Scientist: The target is fungal Mob1/phocein: MLYGTVTEFCMPSECPIMSAGPRYEYLWEDGVKYKRPTKLPAPEYVDALMNWAQNLLDDEAIFPNKIGVPFPKNFRDTVKTIVRRLFRVYAHIYSNHFDHVCALGIEGHLNTSYRHFFLFVHEFDLVDRKELAPLDELNDAILAEDMKAPR

The starting minibinder is: EEERRRLRFLQWLQLILIKLFLRVFQAVRDSFDDETNDKMFDLMDEMLEDLSELMRDHGADEEIERRLDELKEEVYERREEYEERKRRRRQ

In silico complex, binder last:
């Protein structure tokens, strides 16, 4: 558990499957440890996802940092996959644990993090809007606020 | 210490987002006009500042601090390159 966990408010016994409310369940697959879609408790799912994303971002064959090194042909698809999966983290916390987030007094930090995620995804057209549906009320509020910001 | 651990998750999530944003922006920045490029750098600066604030308020371990410092340097370098090219076009 190198990157920390959501275990502060998300326990395996309470979240035996990664989900966003009763309608959305998510399976994990990475082609290595989990070669088939696998049910994981939410804390384990989030840990697997965060480690996976960080390992990809640290891999300079996938995400080059040097001038003149081209990005891989499948770069956009890789980014879209990362973004789609990261959204599931936000969807789970907002849908299943928001009362706990508020009780801990960290809703401001979570809201800021999601706002950055959503604006980034929106600007680069990285996810089909229907995949963000679990948080559409929040998505609409962010877009309305962003249009009012002075420039 | 336990308080520090409570917020490490959000700090790591924000680090992942900033790095992902920077790499995507690096891949496509030449196709953007100056207005869009300005917005993207402003958003990255906002993300970096919000993470710095989170770390100041709640502490961070050395690895998170190191990675944030590296990202700050990368963003600074990319903005300087962009501003230099913008100045050349205006002359």
């Amino acid at each position: 558990m190198l990157y920390g966990t959501v275990t502060e408010f998300c326990m395996p016994s309470e979240c035996p499957i990664m989900s966003a409310g009763p309608r959305y369940e998510y399976l994990w697959e990475d082609g290595v440890k989990y070669k088939r879609p696998t049910k994981l408790p939410a804390p384990e799912y989030v840990d697997a996802l965060m480690n996976w994303a960080q390992n990809l971002l640290d891999d300079e064959a996938i995400f080059p940092n040097k001038i003149g090194v081209p990005f891989p042909k499948n770069f956009r698809d890789t980014v879209k996959t990362i973004v789609r999966r990261l959204f599931r983290v936000y969807a789970h916390i907002y849908s299943n644990h928001f009362d706990h987030v508020c009780a801990l007094g960290i809703e401001g930090h979570l809201n800021t993090s999601y706002r950055h995620f959503f604006l980034f995804v929106h600007e680069f057209d990285l996810v089909d809007r229907k995949e963000l549906a679990p948080l559409d009320e929040l998505n609409d509020a962010i877009l309305a606020e962003d249009m009012k910001a002075p420039r | 210490e336990e308080e520090r651990r409570r917020l490490r998750f959000l700090q790591w999530l924000q680090l992942i987002l900033i790095k992902l944003f920077l790499r995507v922006f690096q891949a496509v920045r030449d196709s953007f006009d100056d207005e869009t490029n300005d917005k993207m750098f402003d958003l990255m600066d906002e993300m970096l500042e919000d993470l710095s604030e989170l770390m100041r308020d709640h502490g961070a371990d050395e690895e998170i601090e190191r990675r944030l410092d590296e990202l700050k340097e990368e963003v600074y370098e990319r903005r300087e390159e962009y501003e230099e090219r913008k100045r050349r076009r205006r002359q």

Colleague: Structures and outcomes here are computed, not measured, with binding changes reflecting a prediction model's assessment of each interface.

Scientist: Does the binder bind better with Arg6Asp, Gln14Ile and Ile16Val?

Colleague: No, about the same is predicted. In the binder's first helix, Ile14 trades hydrogen bonds to target Ser113 and His116 for packing on Ser113, and the shorter Val16 loses target Leu57. Loop residue Asp6 hydrogen-bonds to target Thr7, perhaps compensating.

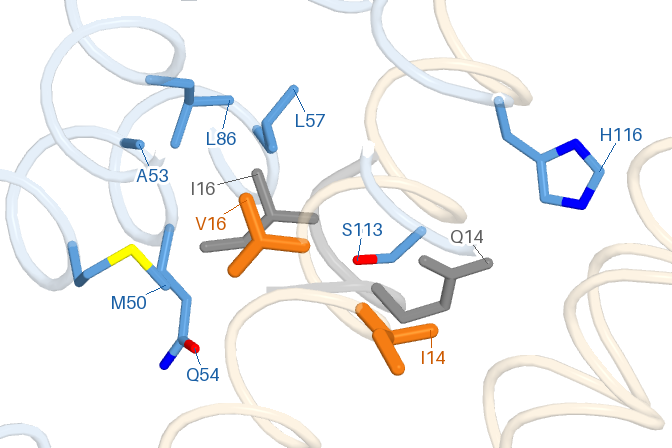
Ile16Val and Gln14Ile near target Leu57, Ser113 and His116, with old side chains gray, new ones orange and target residues blue. These views use one predicted model apiece and draw its polar contacts as dashes; some don't hold up in repeat predictions, and the text doesn't count them.

Scientist: Suppose someone swapped in Arg6Ser, Leu20Val and Phe21Tyr. An upgrade?

Colleague: More of a wash, as modelled. Val20 keeps only Leu57 from leucine's hydrophobic target pocket, while Tyr21 gives up target Phe124 but hydrogen-bonds to the backbone at His116 and Phe117.

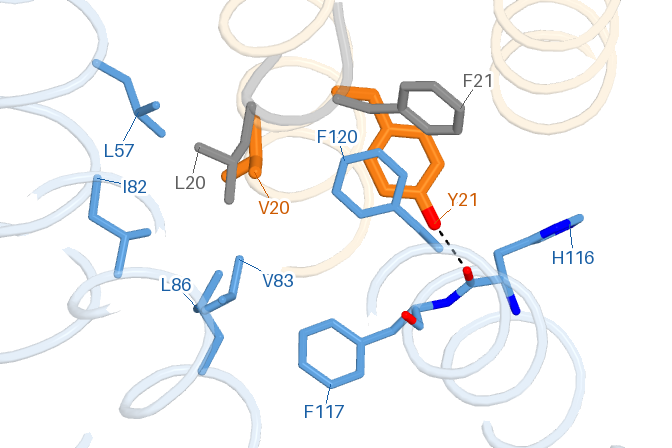
Leu20Val and Phe21Tyr near target Leu57, His116 and Phe117.

Scientist: What would Gln14Glu, Phe21Met and Asp38Asn do to target engagement?

Colleague: Probably no predicted change. Glu14 loses glutamine's hydrogen bonds, Met21 still lies against target Phe120, and binder position 38 has no lasting contact either way.

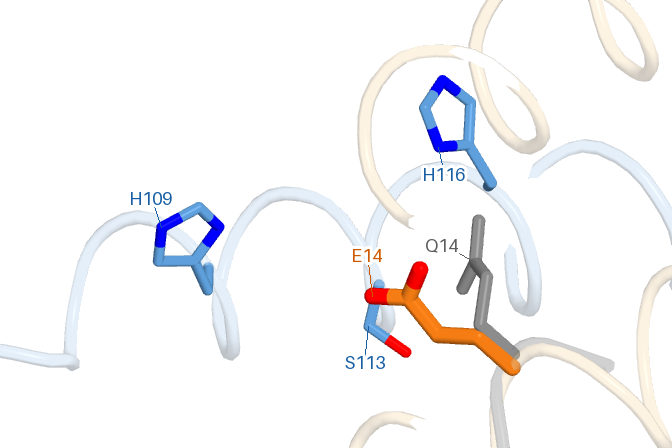
Gln14Glu near target Ser113 and His116.

Scientist: Is the candidate with Phe9Leu, Trp12Arg and His58Phe stronger or weaker?

Colleague: Neither; predicted binding is equivalent. Leu9 keeps much of phenylalanine's greasy site, including target Val46, Met50 and Val89. Arg12 hydrogen-bonds to target Asn51 and Phe58 meets target His109, without net benefit.

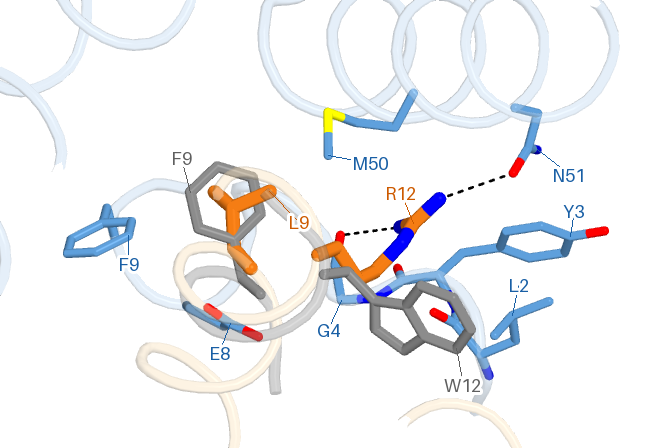
Phe9Leu and Trp12Arg near target Met50 and Asn51.

Scientist: Phe9His, Leu13Ile and Phe21Arg would impair recognition. True?

Colleague: Not true; computed recognition stays steady. His9 sheds most hydrophobic contacts but hydrogen-bonds to target Asp47. Ile13 adds target Leu86 and Val89, and Arg21 forms a salt bridge with target Glu123.

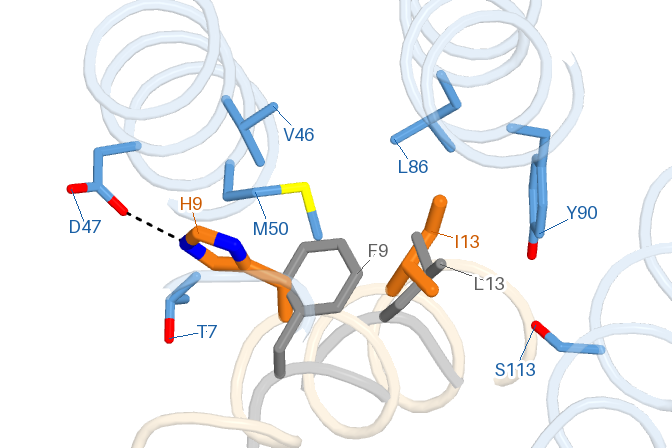
Phe9His and Leu13Ile near target Asp47, Met50 and Leu86.

Scientist: With Phe9Tyr, Arg67Gln and Glu74Asp, binding about equals the starting design's. True or false?

Colleague: True, by prediction. Tyr9 also exchanges hydrophobic packing for a hydrogen bond to target Asp47. In the binder's third helix, Gln67 gives up the salt bridge to target Asp58. The starting design remains the best so far.

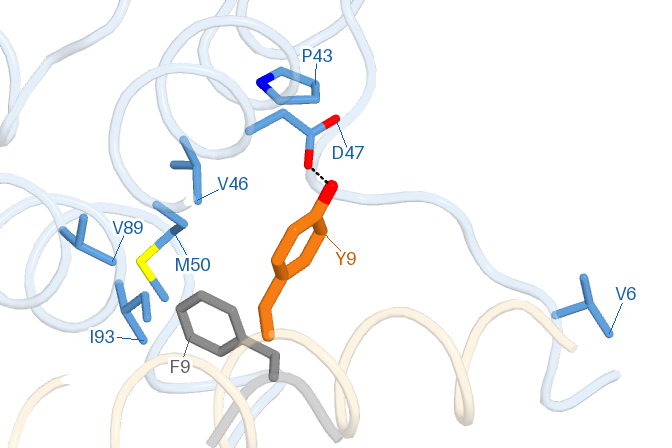
Phe9Tyr near target Val46 and Asp47.

Scientist: Is binding better with Trp12Gln, Leu43Phe and Glu46Asp?

Colleague: Yes, it is predicted to be better, and all three carry forward. In the binder's second helix, Phe43 keeps target His116 and also reaches Phe120. That aromatic packing may outweigh Asp46 losing the salt bridge to target Arg115, though no mutation is isolated. Binder position 12 only grazes the target before and after.

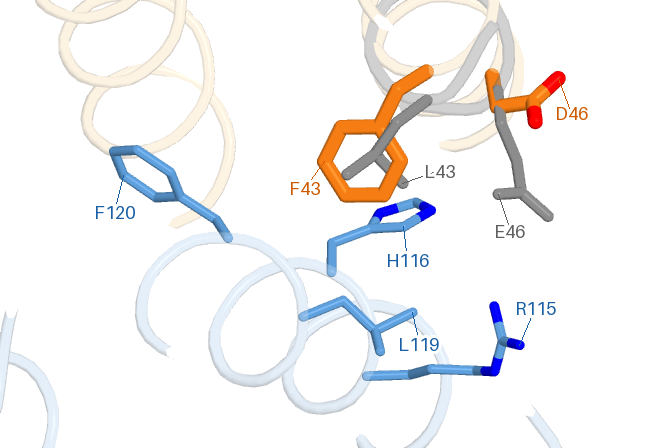
Leu43Phe and Glu46Asp near target Arg115, His116 and Phe120.

Scientist: Would adding Ile16Val, Leu17Met and Val28Ile be an upgrade?

Colleague: No, a predicted downgrade. Val16 trades target Ala53 and Leu57 for Leu86, Met17 adds target Tyr90, and Ile28 stays on target Phe124. Binder Leu20 loses some packing, but that also happened with Val16 in a neutral candidate, so the cause is unclear.

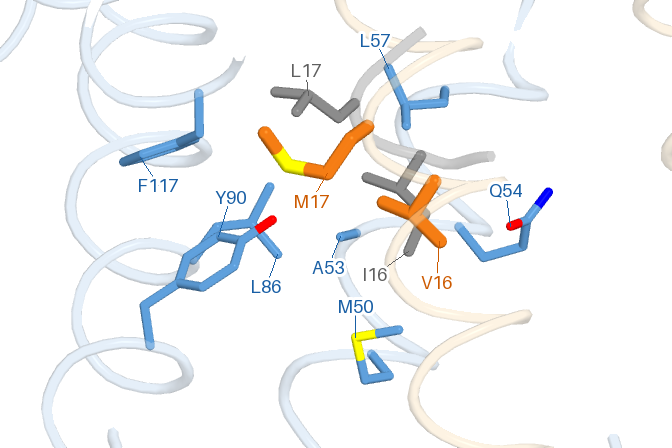
Ile16Val and Leu17Met near target Leu57, Leu86 and Tyr90.

Scientist: Predict how Leu7Gly, Arg23Ser and Val24Ala affect engagement.

Colleague: Probably stronger in the model, making this the best design so far. Arg23 touched target Phe63 and Asn65; Ser23 nestles against Phe63, Phe71 and Phe75. Ala24 retains target Val79 and Phe120, while Gly7 largely releases target Ile106. Binder Leu20 gains target Val83, suggesting that smaller side chains let the first helix settle closer.

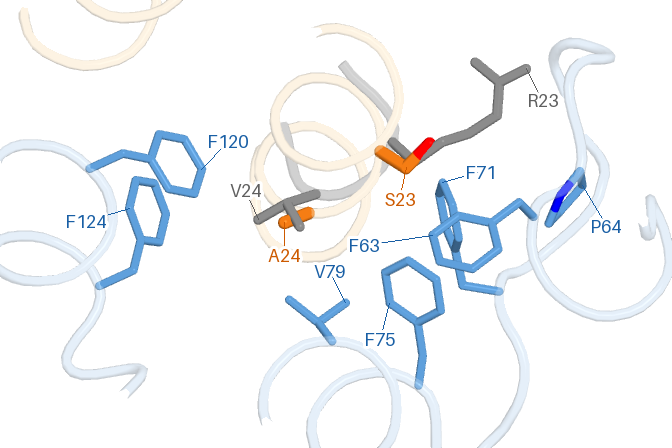
Arg23Ser and Val24Ala near target Phe63, Phe71, Phe75 and Val79.

Scientist: Stronger or weaker than that design with Phe9Val, Met40Gln and Glu81Pro?

Colleague: Far weaker, as predicted, and the binder shifts position. Val9 hardly reaches the site phenylalanine filled, Gln40 loses target Phe120, and Pro81 loses target Ile67. Proline may also disturb the binder's third helix, so the blame cannot be assigned.

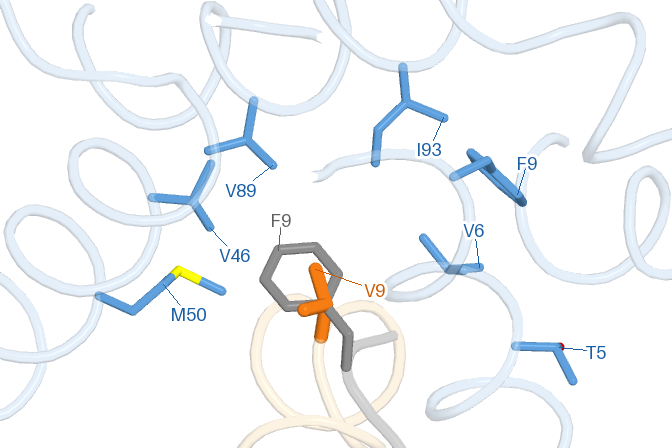
Phe9Val near target Val46, Met50 and Val89.

Scientist: Leu20Ile, Ala27Ser and Arg67Lys would impair recognition. True?

Colleague: Not true; modelled recognition holds. Ile20 loses target Val79 and Val83 but keeps Leu57, Phe63 and Ile82. Ser27, still small, fits against target Phe71 and Phe75 as alanine did.

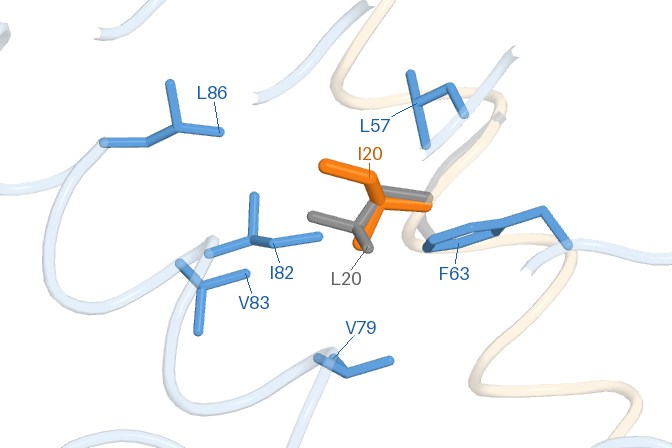
Leu20Ile near target Leu57, Phe63 and Ile82.

Scientist: The Gln12Ile, Leu54Asn and Glu74Tyr candidate about equals the best design so far. True or false?

Colleague: True, they are expected to bind about equally. Ile12 moves from target Leu2 to Met50, Asn54 keeps target His109, and Tyr74 rests on target Asn65.

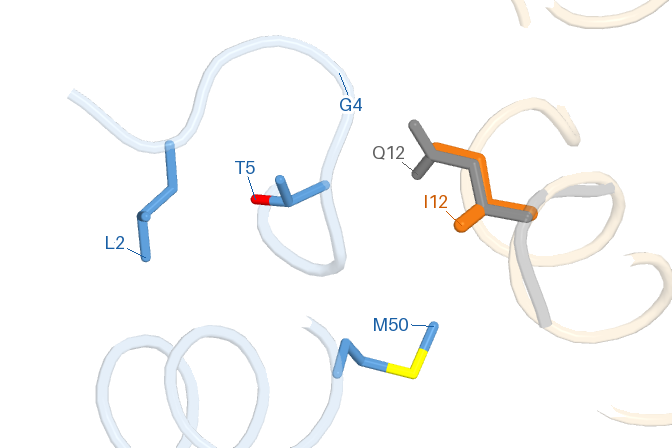
Gln12Ile near target Leu2 and Met50.

Scientist: Does it bind better with Leu20His, Leu54Ser and Glu81Gln?

Colleague: No, far worse by prediction, with no reliable bound arrangement to inspect. Putting polar histidine into Leu20's hydrophobic pocket is a plausible cause, but the other mutations could contribute.

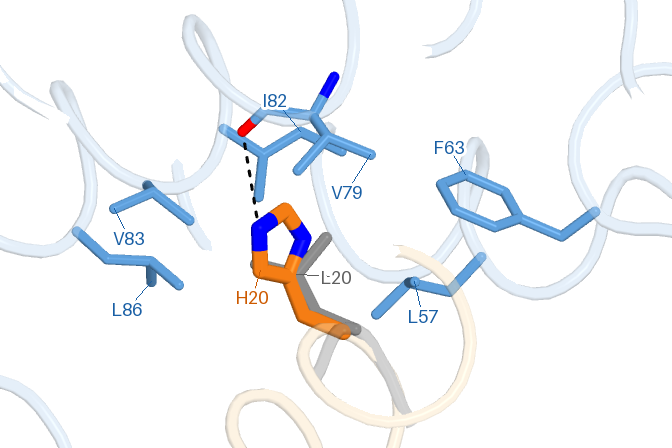
Leu20His near target Leu57, Phe63, Val79 and Ile82.

Scientist: Suppose Leu10Glu, Phe21Ile and Leu54Val went in. An upgrade?

Colleague: No, a computed downgrade. Charged Glu10 abandons leucine's patch of target His109, Leu110 and Ser113, and Ile21 loses target Phe117. Val54 keeps target His109, so the other two seem likelier causes.

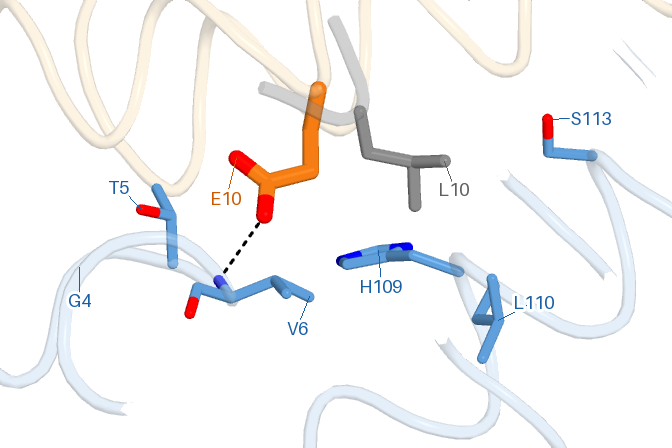
Leu10Glu near target His109, Leu110 and Ser113.

Scientist: What happens to engagement with Leu10Val, Phe21Trp and Asp50Asn?

Colleague: Probably weaker, the model predicts. Val10 loses target Ser113, bulky Trp21 swaps target Phe117 for Leu119, and Asn50 loses the hydrogen bond to target His116. Binder Leu17 and Leu20 also shed contacts, suggesting a poorer fit.

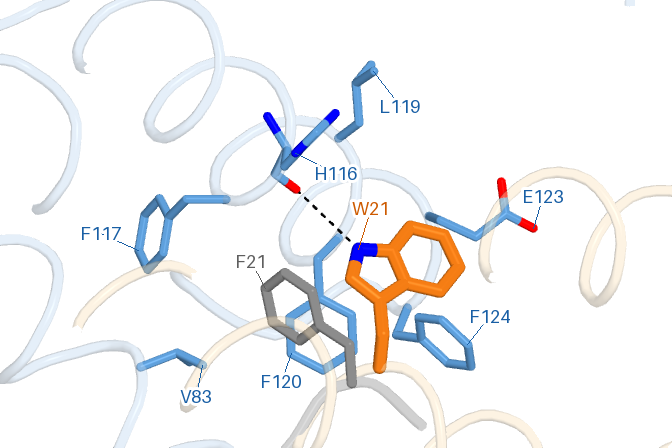
Phe21Trp near target Phe117, Leu119 and Phe120.

Scientist: Stronger or weaker with Arg5Trp, Leu54Asp and Glu81Asp?

Colleague: Neither; the predictions are equivalent. Trp5, like arginine, only brushes target Glu8, while Asp54 and Asp81 keep target His109 and Ile67, respectively.

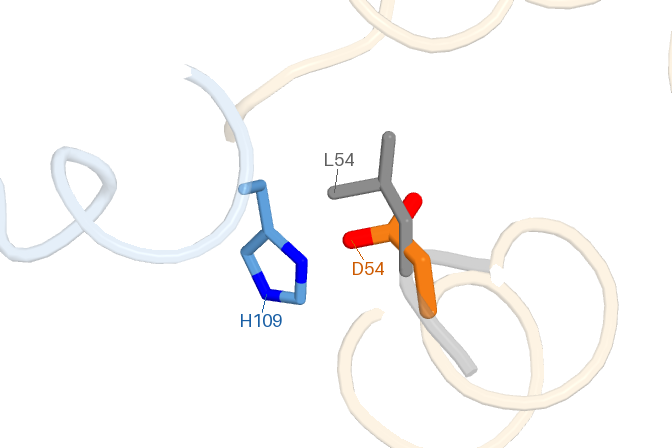
Leu54Asp beside target His109.

Scientist: Which design is best overall?

Colleague: The one carrying Leu7Gly, Trp12Gln, Arg23Ser, Val24Ala, Leu43Phe and Glu46Asp, predicted to bind far better than the start: EEERRRGRFLQQLQLILIKLFLSAFQAVRDSFDDETNDKMFDFMDDMLEDLSELMRDHGADEEIERRLDELKEEVYERREEYEERKRRRRQ

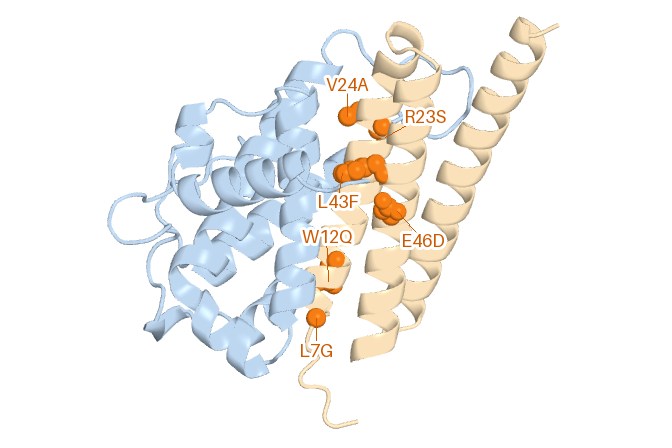
The final complex, with target pale blue, binder pale orange and mutated side chains as orange spheres.

Scientist: What does this target want from a binder?

Colleague: The predictions favor a hydrophobic face on the first helix. Binder Phe9, Leu13 and Ile16 surround target Met50, Leu10 covers target Leu110, Leu17 and Phe21 meet target Phe117, and Leu20 fills the pocket by target Leu57 and Phe63. They also favor small residues at binder positions 23, 24 and 27, and an aromatic at 43 against target His116 and Phe120. Binder positions 12 and 54 tolerate variety, and the salt bridges to target Asp58 and Arg115 appear dispensable.

Since mutations came in groups, the cautions are inferences: keep binder position 20 aliphatic, avoid shrinking or charging position 10, and be wary of valine at 9, isoleucine or tryptophan at 21, and proline within a helix.